# Mutating an antibody Fv against a YgiT-type zinc finger protein

The target is a YgiT-type zinc finger protein from a Candidatus Woesearchaeota archaeon.

Target sequence, whose residues carry no prefix: MKKCYICGKGELKKKIIPYKLYGIEVGKYKGEKCTKCGEVFYSEEEVDRMTKRVKELGLWGLETKTKVTKVGNSLDIRINKKIVEFLNIKQGEEVTIYPESKGKLVITI

Starting Fv, numbered sequentially along its heavy (H:) and light (L:) chains: VH: EVQLVESGGGVVQPGGSLRLSCVASGFHVRVYNMNWVRQAPGKGLEWVAFVRGIVNSKYYAESVRGRFTISRDDSKNTVFLQMDSLRPEDTAIYYCAKEAQESGPDDRGRLFLHWGQGTLVTVSS VL: QSALTQPASVSGSPGQSITISCTGTSSDIGSLKYVSWYRQHPGEAPKAIIFDVSKRPSGISNRFSGSKFGNTASLTISGLQAEDEADYYCAALGNNHEVLFGGGTKVTVL

Computed backbone of the complex, before any changes:
């Protein structure tokens, strides 16, 4: 029985793990999960499969940087093409915009 | 046997550059959020940067944005911190830290369960 | 200043219990749901001693406990011992994917 490499007390048990990015399930992968701390370890082969699937789903490079621009007396933020395609945003669609904190702006599609 | 070993620290003049390395063993760095955390002499901990597991997105503290670049080389299981335009206030011990996760990089609240021993960076004229 | 406020120092005698507070002082603090605590002995790297508010990593004595109430997390060290003399940092999620550390509390064992 393998002991957890992080906590040292739990045993590593083989499990199928649903792996998520940005709240989206990428797929299910073979991992070893610690019975106490819950940390999961993956083989290189599984990480290769995981990475390939992330790219197929369009999640790679989805987070981008853009600059705020001024249009007339207001400020605009350009939504990157990858984000538009991923979220299926259409011209003319109404969205809700609100601050979640002083450093975080949320747009609900 | 999870291990993180930092290297590349040293003494440099203001405006100079250094590249730190963090070599990992016992896990694949590309799956987990990997972080740099620094501590100026006699001061507290300050988060510096992290690279997000799998998708390789990169995030920086405001104090280093535009000057520091985090990266990883998955074939060498190594995380780097390229530090440019160094300032005296960047003087610190720089730690590499692995985050815990279960089913993805967002599910454990950015917990640093494993730390290296750090490498010292001194920026002085 | 830190977005998480900790007392600069706390002291106690061997066998006593002490409590270190960690209070969110900014709207930039997300949630204390995942508050963690790190202990740092002089010359050493920090070590996680509490995560998810109240859970202990393997190898951490049950003399360490954590809790939260409102916007304040607390670390309690019972049965204070000489090796507990160290710096203690709380940490929480901030905005924009950052981790925010408290300013640290020096614990002295008298």
């Amino acid at each position: 029985m393998k002991k957890c490499y992080i906590c040292g007390k739990g045993e590593l048990k083989k499990k199928i793990i649903p792996y998520k990015l940005y709240g989206i399930e990428v797929g299910k992968y073979k991992g070893e999960k610690c019975t106490k701390c819950g940390e999961v370890f993956y083989s290189e082969e599984e990480v290769d499969r995981m990475t390939k699937r992330v790219k197929e789903l369009g999640l790679w490079g989805l987070e981008t940087k853009t600059k705020v621009t001024k249009v007339g007396n207001s400020l605009d933020i350009r939504i990157n093409k990858k984000i538009v395609e991923f979220l299926n945003i259409k011209q003319g669609e109404e969205v809700t915009i609100y601050p979640e904190s002083k450093g975080k702006l949320v747009i609900t599609i | 046997e999870v291990q993180l070993v930092e290297s590349g620290g040293g003494v440099v003049q203001p405006g100079g550059s250094l590249r730190l390395s963090c070599v990992a063993s016992g896990f694949h760095v590309r799956v987990y959020n990997m972080n740099w955390v620094r501590q100026a002499p006699g001061k507290g901990l300050e988060w510096v940067a992290f690279v997000r597991g799998i998708v390789n997105s990169k995030y920086y503290a405001e104090s280093v944005r535009g000057r520091f670049t985090i990266s990883r080389d998955d074939s060498k299981n190594t995380v780097f911190l390229q530090m440019d335009s160094l300032r005296p206030e960047d003087t610190a011990i720089y730690y590499c830290a692995k985050e815990a996760q279960e089913s993805g990089p967002d599910d454990r609240g950015r917990l640093f369960l494993h730390w290296g021993q750090g490498t010292l960076v001194t920026v002085s004229s | 200043q830190s977005a998480l406020t900790q007392p600069a120092s706390v002291s106690g005698s061997p066998g006593q219990s002490i409590t270190i507070s960690c209070t969110g002082t900014s709207s930039d603090i997300g949630s204390l749901k995942y508050v963690s605590w790190y202990r740092q002995h002089p010359g050493e790297a920090p070590k996680a001693i509490i995560f998810d508010v109240s859970k202990r990593p393997s190898g951490i004595s049950n003399r360490f406990s954590g809790s939260k109430f409102g916007n304040t997390a607390s670390l309690t060290i019972s049965g204070l011992q000489a090796e507990d003399e160290a710096d203690y940092y709380c940490a929480a999620l901030g905005n924009n994917h950052e981790v925010l550390f408290g300013g640290g509390t020096k614990v002295t064992v008298l």

Every structure and outcome here is a computational prediction, and none has been tested by experiment.

## Design 1: H:A100R

Each design is compared with the template, the best sequence so far, which for now is the starting Fv. H:A100R replaces a small CDR-H3 residue that only grazes target Glu39.

The variant is predicted to bind worse, and the template stays. Although arginine could pair with a glutamate, H:Arg100 merely brushes Cys37 and Glu39. It probably adds length and charge where neither finds a good fit.

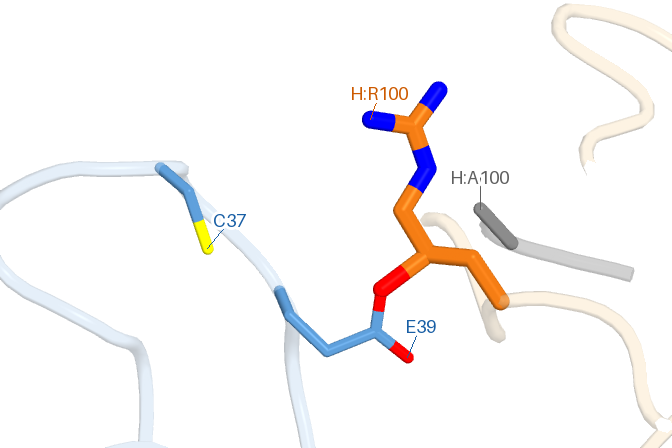
H:A100R near target Cys37 and Glu39, with the old side chain in gray, the new one in orange and target residues in blue. These views use one predicted model apiece and draw its polar contacts as dashes; some don't hold up in repeat predictions, and the text doesn't count them.

## Design 2: H:V31M and H:S103Y

In CDR-H1, H:Val31 rests against Tyr42 and Val47, and its backbone hydrogen-bonds to Tyr19. In CDR-H3, H:Ser103 makes a backbone-to-backbone hydrogen bond with Lys20.

Our model suggests that H:V31M and H:S103Y together severely hinder recognition of the target, so both are dropped. The Fv can no longer be placed reliably. Either larger side chain might crowd a close backbone contact, but we cannot tell which is responsible.

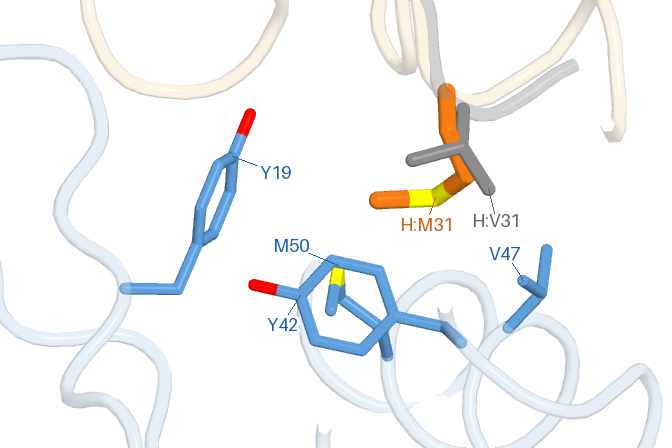
H:V31M with target Tyr19, Tyr42, Val47 and Met50.

## Design 3: H:R30Y

H:Arg30 in CDR-H1 meets a target helix. It hydrogen-bonds to the Glu44 backbone, lies against Val47 and forms a salt bridge with Asp48.

Engineered into the template, H:R30Y greatly loosens predicted binding and is discarded. No dependable binding geometry emerges. This acidic stretch of helix probably needs arginine's flexible reach and positive charge, and tyrosine offers neither.

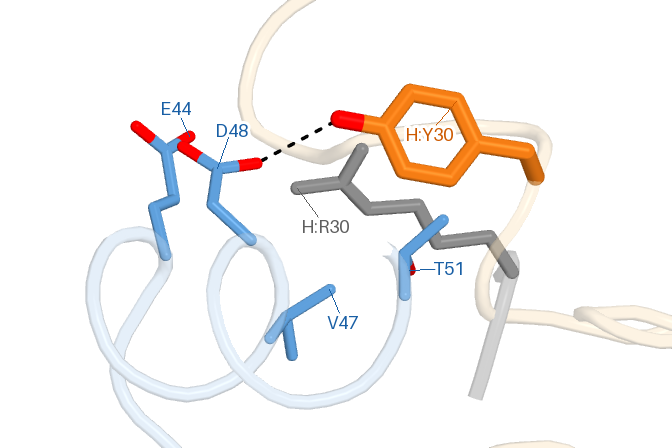
H:R30Y with target Glu44, Val47, Asp48 and Thr51.

## Design 4: H:E102K

H:E102K reverses a charge in CDR-H3, where H:Glu102 forms a salt bridge with Lys33 and sits against Gly38.

The variant is expected to bind far worse and is not kept. The model cannot settle on a complex. A likely reason is that attraction to Lys33 turns into repulsion.

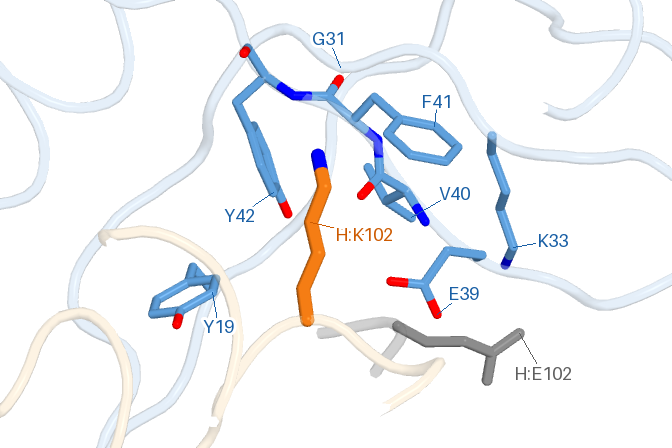
H:E102K laid onto the template's pose, with target residues including Lys33, Glu39 and Tyr42.

## Design 5: H:H28Q and H:P105W

H:His28 in CDR-H1 leans on Glu44 and hydrogen-bonds to its backbone. H:Pro105 in CDR-H3 nestles against Tyr19 and Leu21.

Our model suggests that H:H28Q with H:P105W hinders recognition, and the template is unchanged. H:Gln28 still hydrogen-bonds to Glu44, but H:Trp105 only skims Lys20. The backbone bonds from H:Val31 to Tyr19 and from H:Ser103 to Lys20 disappear, as does the contact between H:Ile54 and Met50. Trading a compact, rigid proline for a bulky ring may unseat the loop, though neither mutation is tested alone.

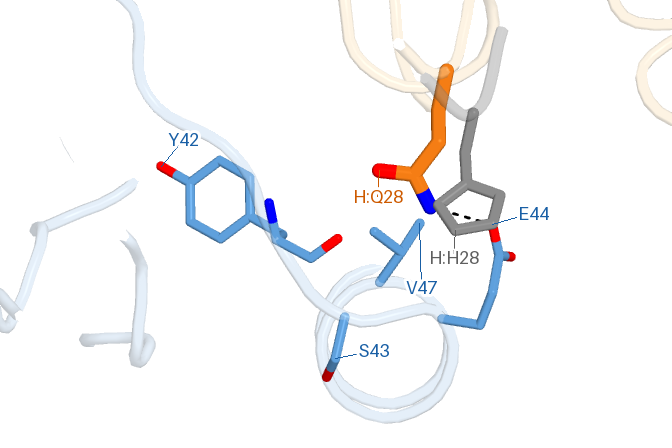
H:H28Q with target Tyr42, Ser43, Glu44 and Val47.

## Design 6: H:R108L

H:Arg108 in CDR-H3 hydrogen-bonds to the backbone of Cys37.

Introduced into the template, H:R108L roughly preserves predicted binding. With no gain, it is left out. H:Leu108 makes no lasting contact with the target, so the arginine's bond seems to contribute little, perhaps because water can take its place.

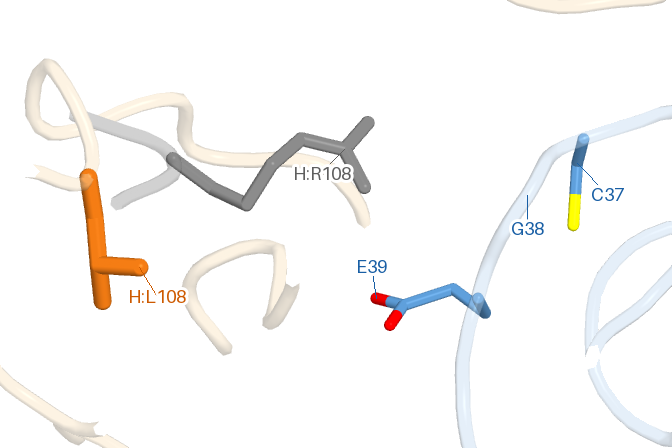
H:R108L with target Cys37, Gly38 and Glu39.

## Design 7: L:N96S

L:Asn96 in CDR-L3 has only a glancing contact with Gly103.

The L:N96S variant is predicted to bind about equally well, and the template stands. The shorter serine loses steady touch with the target, which suggests that this position is peripheral.

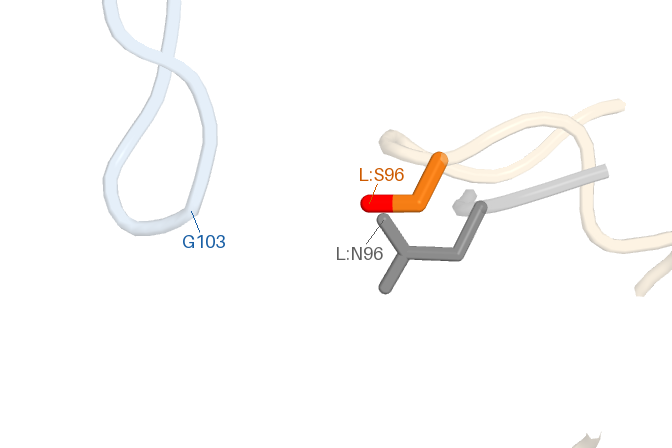
L:N96S near target Gly103.

## Design 8: L:S58N

L:Ser58 in the CDR-L2 region lies against Cys7.

Our model suggests that L:S58N has little effect on recognition, so it is not adopted. L:Asn58 contacts Lys36 and Cys37 instead. Elsewhere, the H:Val2 backbone gains a hydrogen bond with the Tyr5 backbone, and the H:Glu102 backbone gains one with Tyr42. These new contacts bring no clear predicted benefit, a reminder that a longer contact list need not mean a better design.

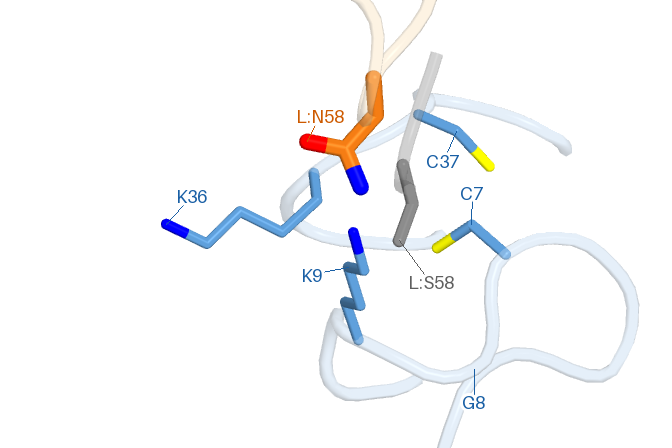
L:S58N with target residues including Cys7, Lys36 and Cys37.

## Design 9: H:G53N

H:Gly53 in CDR-H2 lightly touches Leu21.

Built into the template, H:G53N is predicted to loosen binding and is set aside. H:Asn53 only brushes Tyr19 and Leu21. Meanwhile H:Val31 and H:Ser103 lose their backbone bonds to Tyr19 and Lys20, and H:Pro105 comes away from Tyr19. Glycine probably leaves the room that this target strand needs to approach closely.

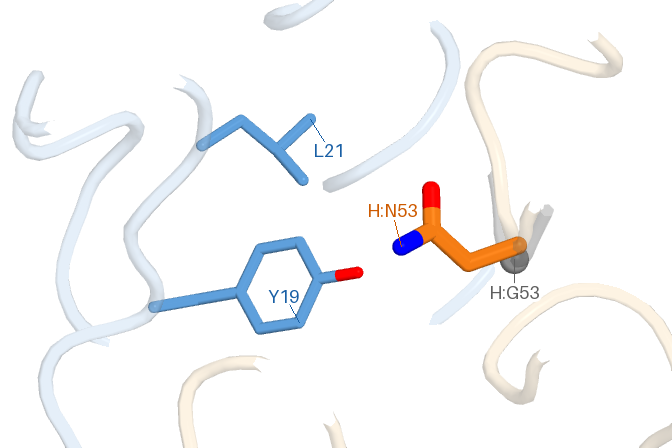
H:G53N with target Tyr19 and Leu21.

## Design 10: H:E102I

H:E102I puts a branched hydrophobic residue in place of the glutamate that pairs with Lys33 and touches Gly38.

The variant is predicted to bind far worse, with no trustworthy placement on the target, and is dropped. Isoleucine carries no charge to repel Lys33, yet it fares badly too. Read alongside H:E102K, this suggests that losing the acidic partner for Lys33 is itself costly.

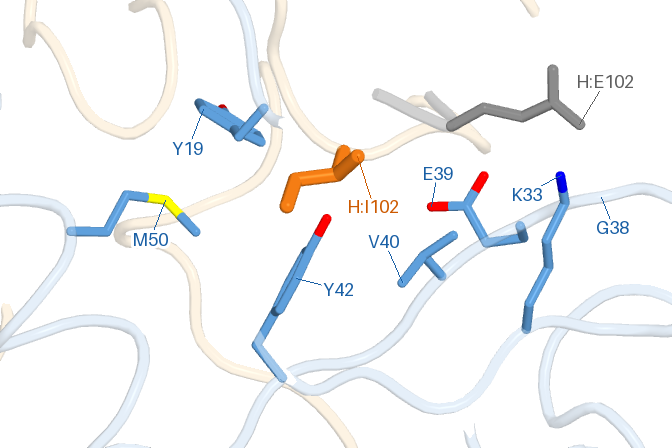
H:E102I laid onto the template's pose, with target residues including Lys33, Gly38 and Glu39.

## Design 11: H:F27Y and H:A100H

H:Phe27 in CDR-H1 rests on Phe41, while H:Ala100 makes only slight contact with Glu39.

Our model suggests that H:F27Y and H:A100H together enhance recognition, and this design becomes the template. H:Tyr27 keeps the aromatic contact with Phe41. H:His100 fits against Gly38 and Glu39 and hydrogen-bonds to both Glu39 and the Cys37 backbone. In CDR-H2, H:Ile54 gains contact with Thr51 and H:Val55 with Trp60.

A compact polar ring may fit at H:100 where the long arginine did not. Still, the mutations arrive together, so the gain belongs to the pair.

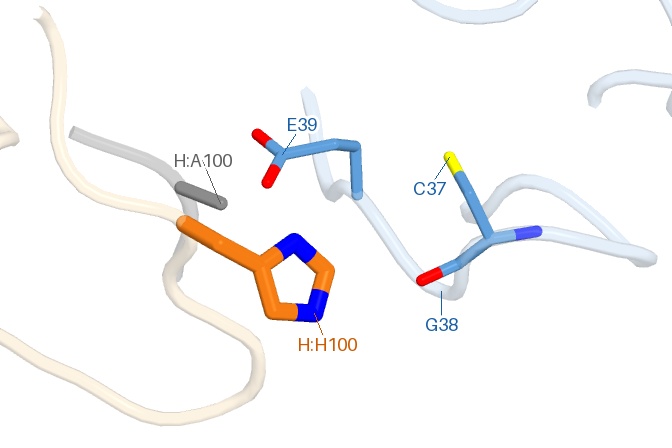
H:A100H with target Cys37, Gly38 and Glu39.

## Design 12: H:R52K

In the new template, H:Arg52 of CDR-H2 lies against Tyr22 and forms a salt bridge with Glu63.

Engineered into this template, H:R52K leaves predicted binding about the same and is not carried forward. H:Lys52 keeps the salt bridge but leaves Tyr22, and the contacts of H:Ile54 with Thr51 and H:Val55 with Trp60 lapse. Either positive side chain seems able to serve Glu63.

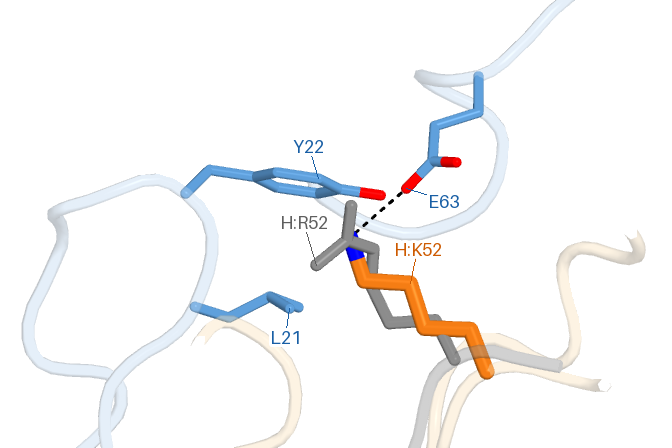
H:R52K with target Leu21, Tyr22 and Glu63.

## Design 13: H:D106E

H:Asp106 in CDR-H3 sits against Leu21 and hydrogen-bonds to the backbone at Tyr22 and Gly23.

The H:D106E variant is expected to bind worse, so aspartate stays. H:Glu106 loses those bonds and just grazes Lys20 and Leu21, while the CDR-H2 contacts with Thr51 and Trp60 also go. The charge is unchanged, so the extra methylene probably carries the carboxylate out of position for the target backbone.

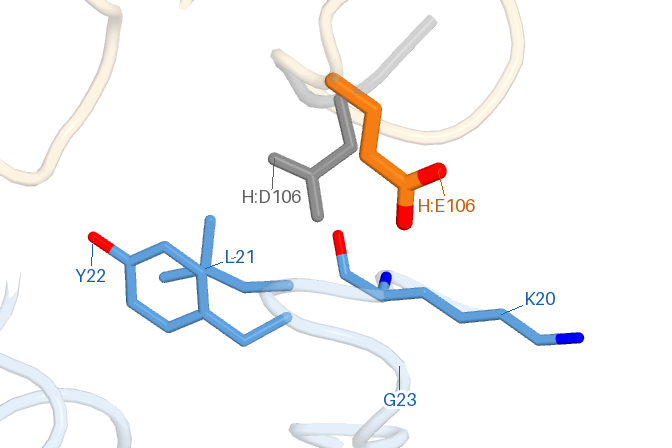
H:D106E with target Lys20, Leu21, Tyr22 and Gly23.

## Design 14: H:G26I

H:Gly26 in CDR-H1 makes only faint contact with Tyr5 and Phe41.

Our model suggests that H:G26I enhances recognition, and it joins the template. H:Ile26 settles against Tyr5. The nearby framework contacts shift as well: H:Gln3 now touches Tyr5 and hydrogen-bonds to its backbone, while H:Val2 lets go of Tyr5 and Ile6. The gain plausibly comes from giving the tyrosine ring a hydrophobic partner where there was no side chain.

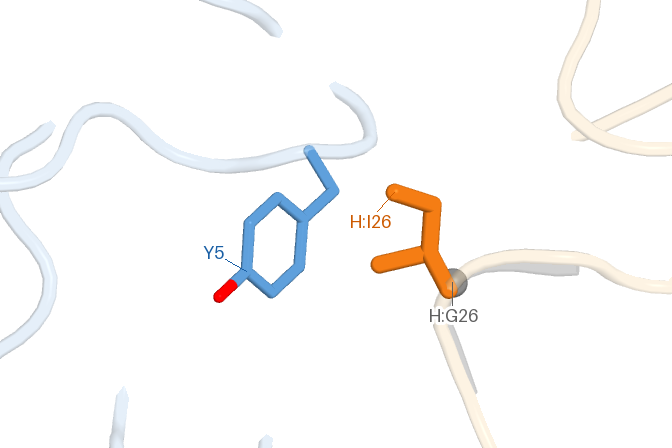
H:G26I beside target Tyr5.

## Design 15: H:R52K with H:Ile26 in place

In the current template, H:Arg52 forms its salt bridge with Glu63 but no longer lies against Tyr22.

Engineered into this background, H:R52K tightens predicted binding and is carried forward. H:Lys52 keeps the salt bridge and also lies snugly against Glu63. H:Val2 returns to Tyr5 as H:Gln3 withdraws, and H:Val55 loses contact with Trp60.

The same mutation made little difference in design 12. Arginine may now have less to give up, with its Tyr22 contact already gone, but the contacts do not fully explain the difference.

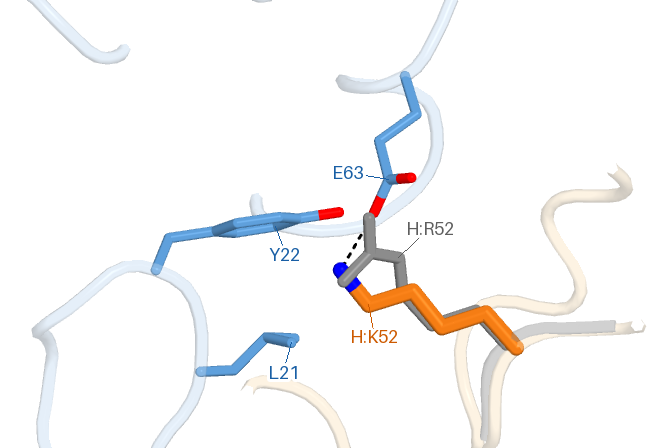
H:R52K with target Leu21, Tyr22 and Glu63.

## Design 16: H:S103Q

H:S103Q lengthens the CDR-H3 residue whose backbone hydrogen-bonds to that of Lys20.

The variant is predicted to bind about equally well, and the template keeps serine. H:Gln103 retains the bond, and H:His28 picks up a contact with Ser43. Because the Lys20 bond uses only main-chain atoms, the side chain probably has some freedom.

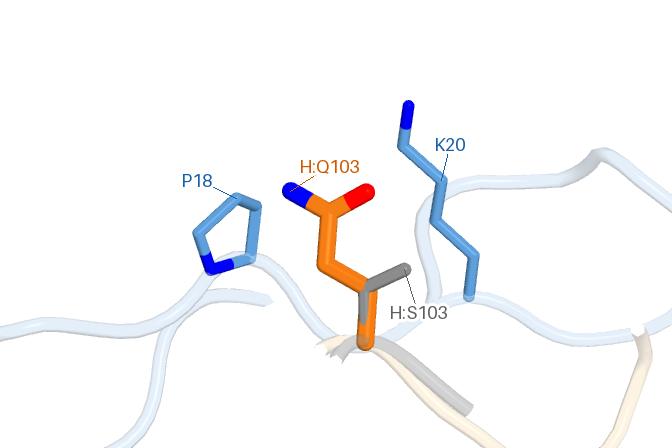
H:S103Q with target Pro18 and Lys20.

## Design 17: H:S103A

H:S103A removes the hydroxyl from the same serine, the backbone partner of Lys20.

Our model suggests that this leaves recognition essentially unchanged, and it is not adopted. H:Ala103 holds the same backbone bond, so the hydroxyl appears dispensable. Tolerance of alanine and glutamine does not clear the bulkier tyrosine, which was tried only alongside H:V31M.

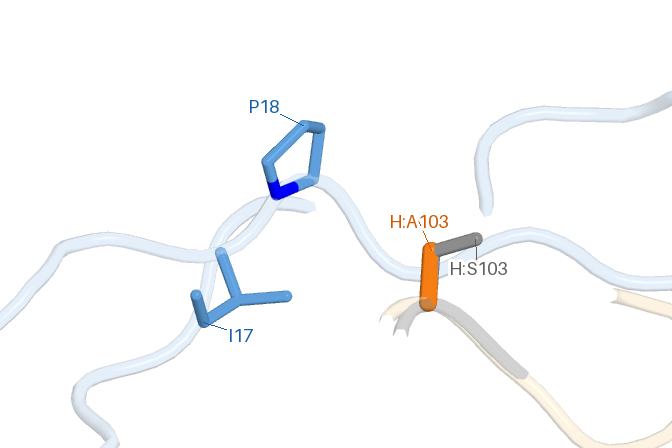
H:S103A with target Ile17 and Pro18.

## The resulting Fv

The best overall is design 15, carrying H:G26I, H:F27Y, H:R52K and H:A100H. It is predicted to bind far better than the starting Fv, and its interface is modelled with confidence.

Final sequence: VH: EVQLVESGGGVVQPGGSLRLSCVASIYHVRVYNMNWVRQAPGKGLEWVAFVKGIVNSKYYAESVRGRFTISRDDSKNTVFLQMDSLRPEDTAIYYCAKEHQESGPDDRGRLFLHWGQGTLVTVSS VL: QSALTQPASVSGSPGQSITISCTGTSSDIGSLKYVSWYRQHPGEAPKAIIFDVSKRPSGISNRFSGSKFGNTASLTISGLQAEDEADYYCAALGNNHEVLFGGGTKVTVL

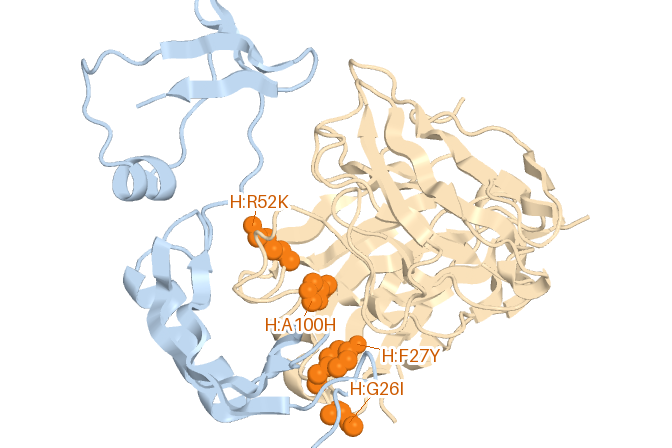
The final complex, with the target in pale blue, the Fv in pale orange and side chains that differ from the start as orange spheres.

## What this target wants from a binder

The predictions favor an interface carried mainly by the heavy chain, with charges matched to the target. The strongest evidence is for an acid at H:102 facing Lys33 and an arginine at H:30 facing Asp48. Glu63 takes a positive residue at H:52, preferably lysine in the final background. Glu39 is served by H:Lys98 and H:His100, the latter favored in combination with H:Tyr27.

They also favor hydrophobic cover: isoleucine at H:26 for Tyr5, an aromatic ring at H:27 for Ile6 and Phe41, H:Val31 for Tyr42 and Val47, and H:Ile54 for Tyr19, Met50 and Val54.

Along the target from Tyr19 to Tyr22, a close fit seems to matter. The predictions favor glycine at H:53, the short aspartate at H:106 and, less certainly, proline at H:105. H:103 contributes through its backbone and accepts serine, alanine or glutamine. The substitutions tried at H:108, L:58 and L:96 make little difference.

The changes to avoid, by these predictions, are removing the charges at H:30 and H:102, placing arginine at H:100, and adding bulk at H:53 or H:106. The pairs H:V31M with H:S103Y and H:H28Q with H:P105W are also disfavored.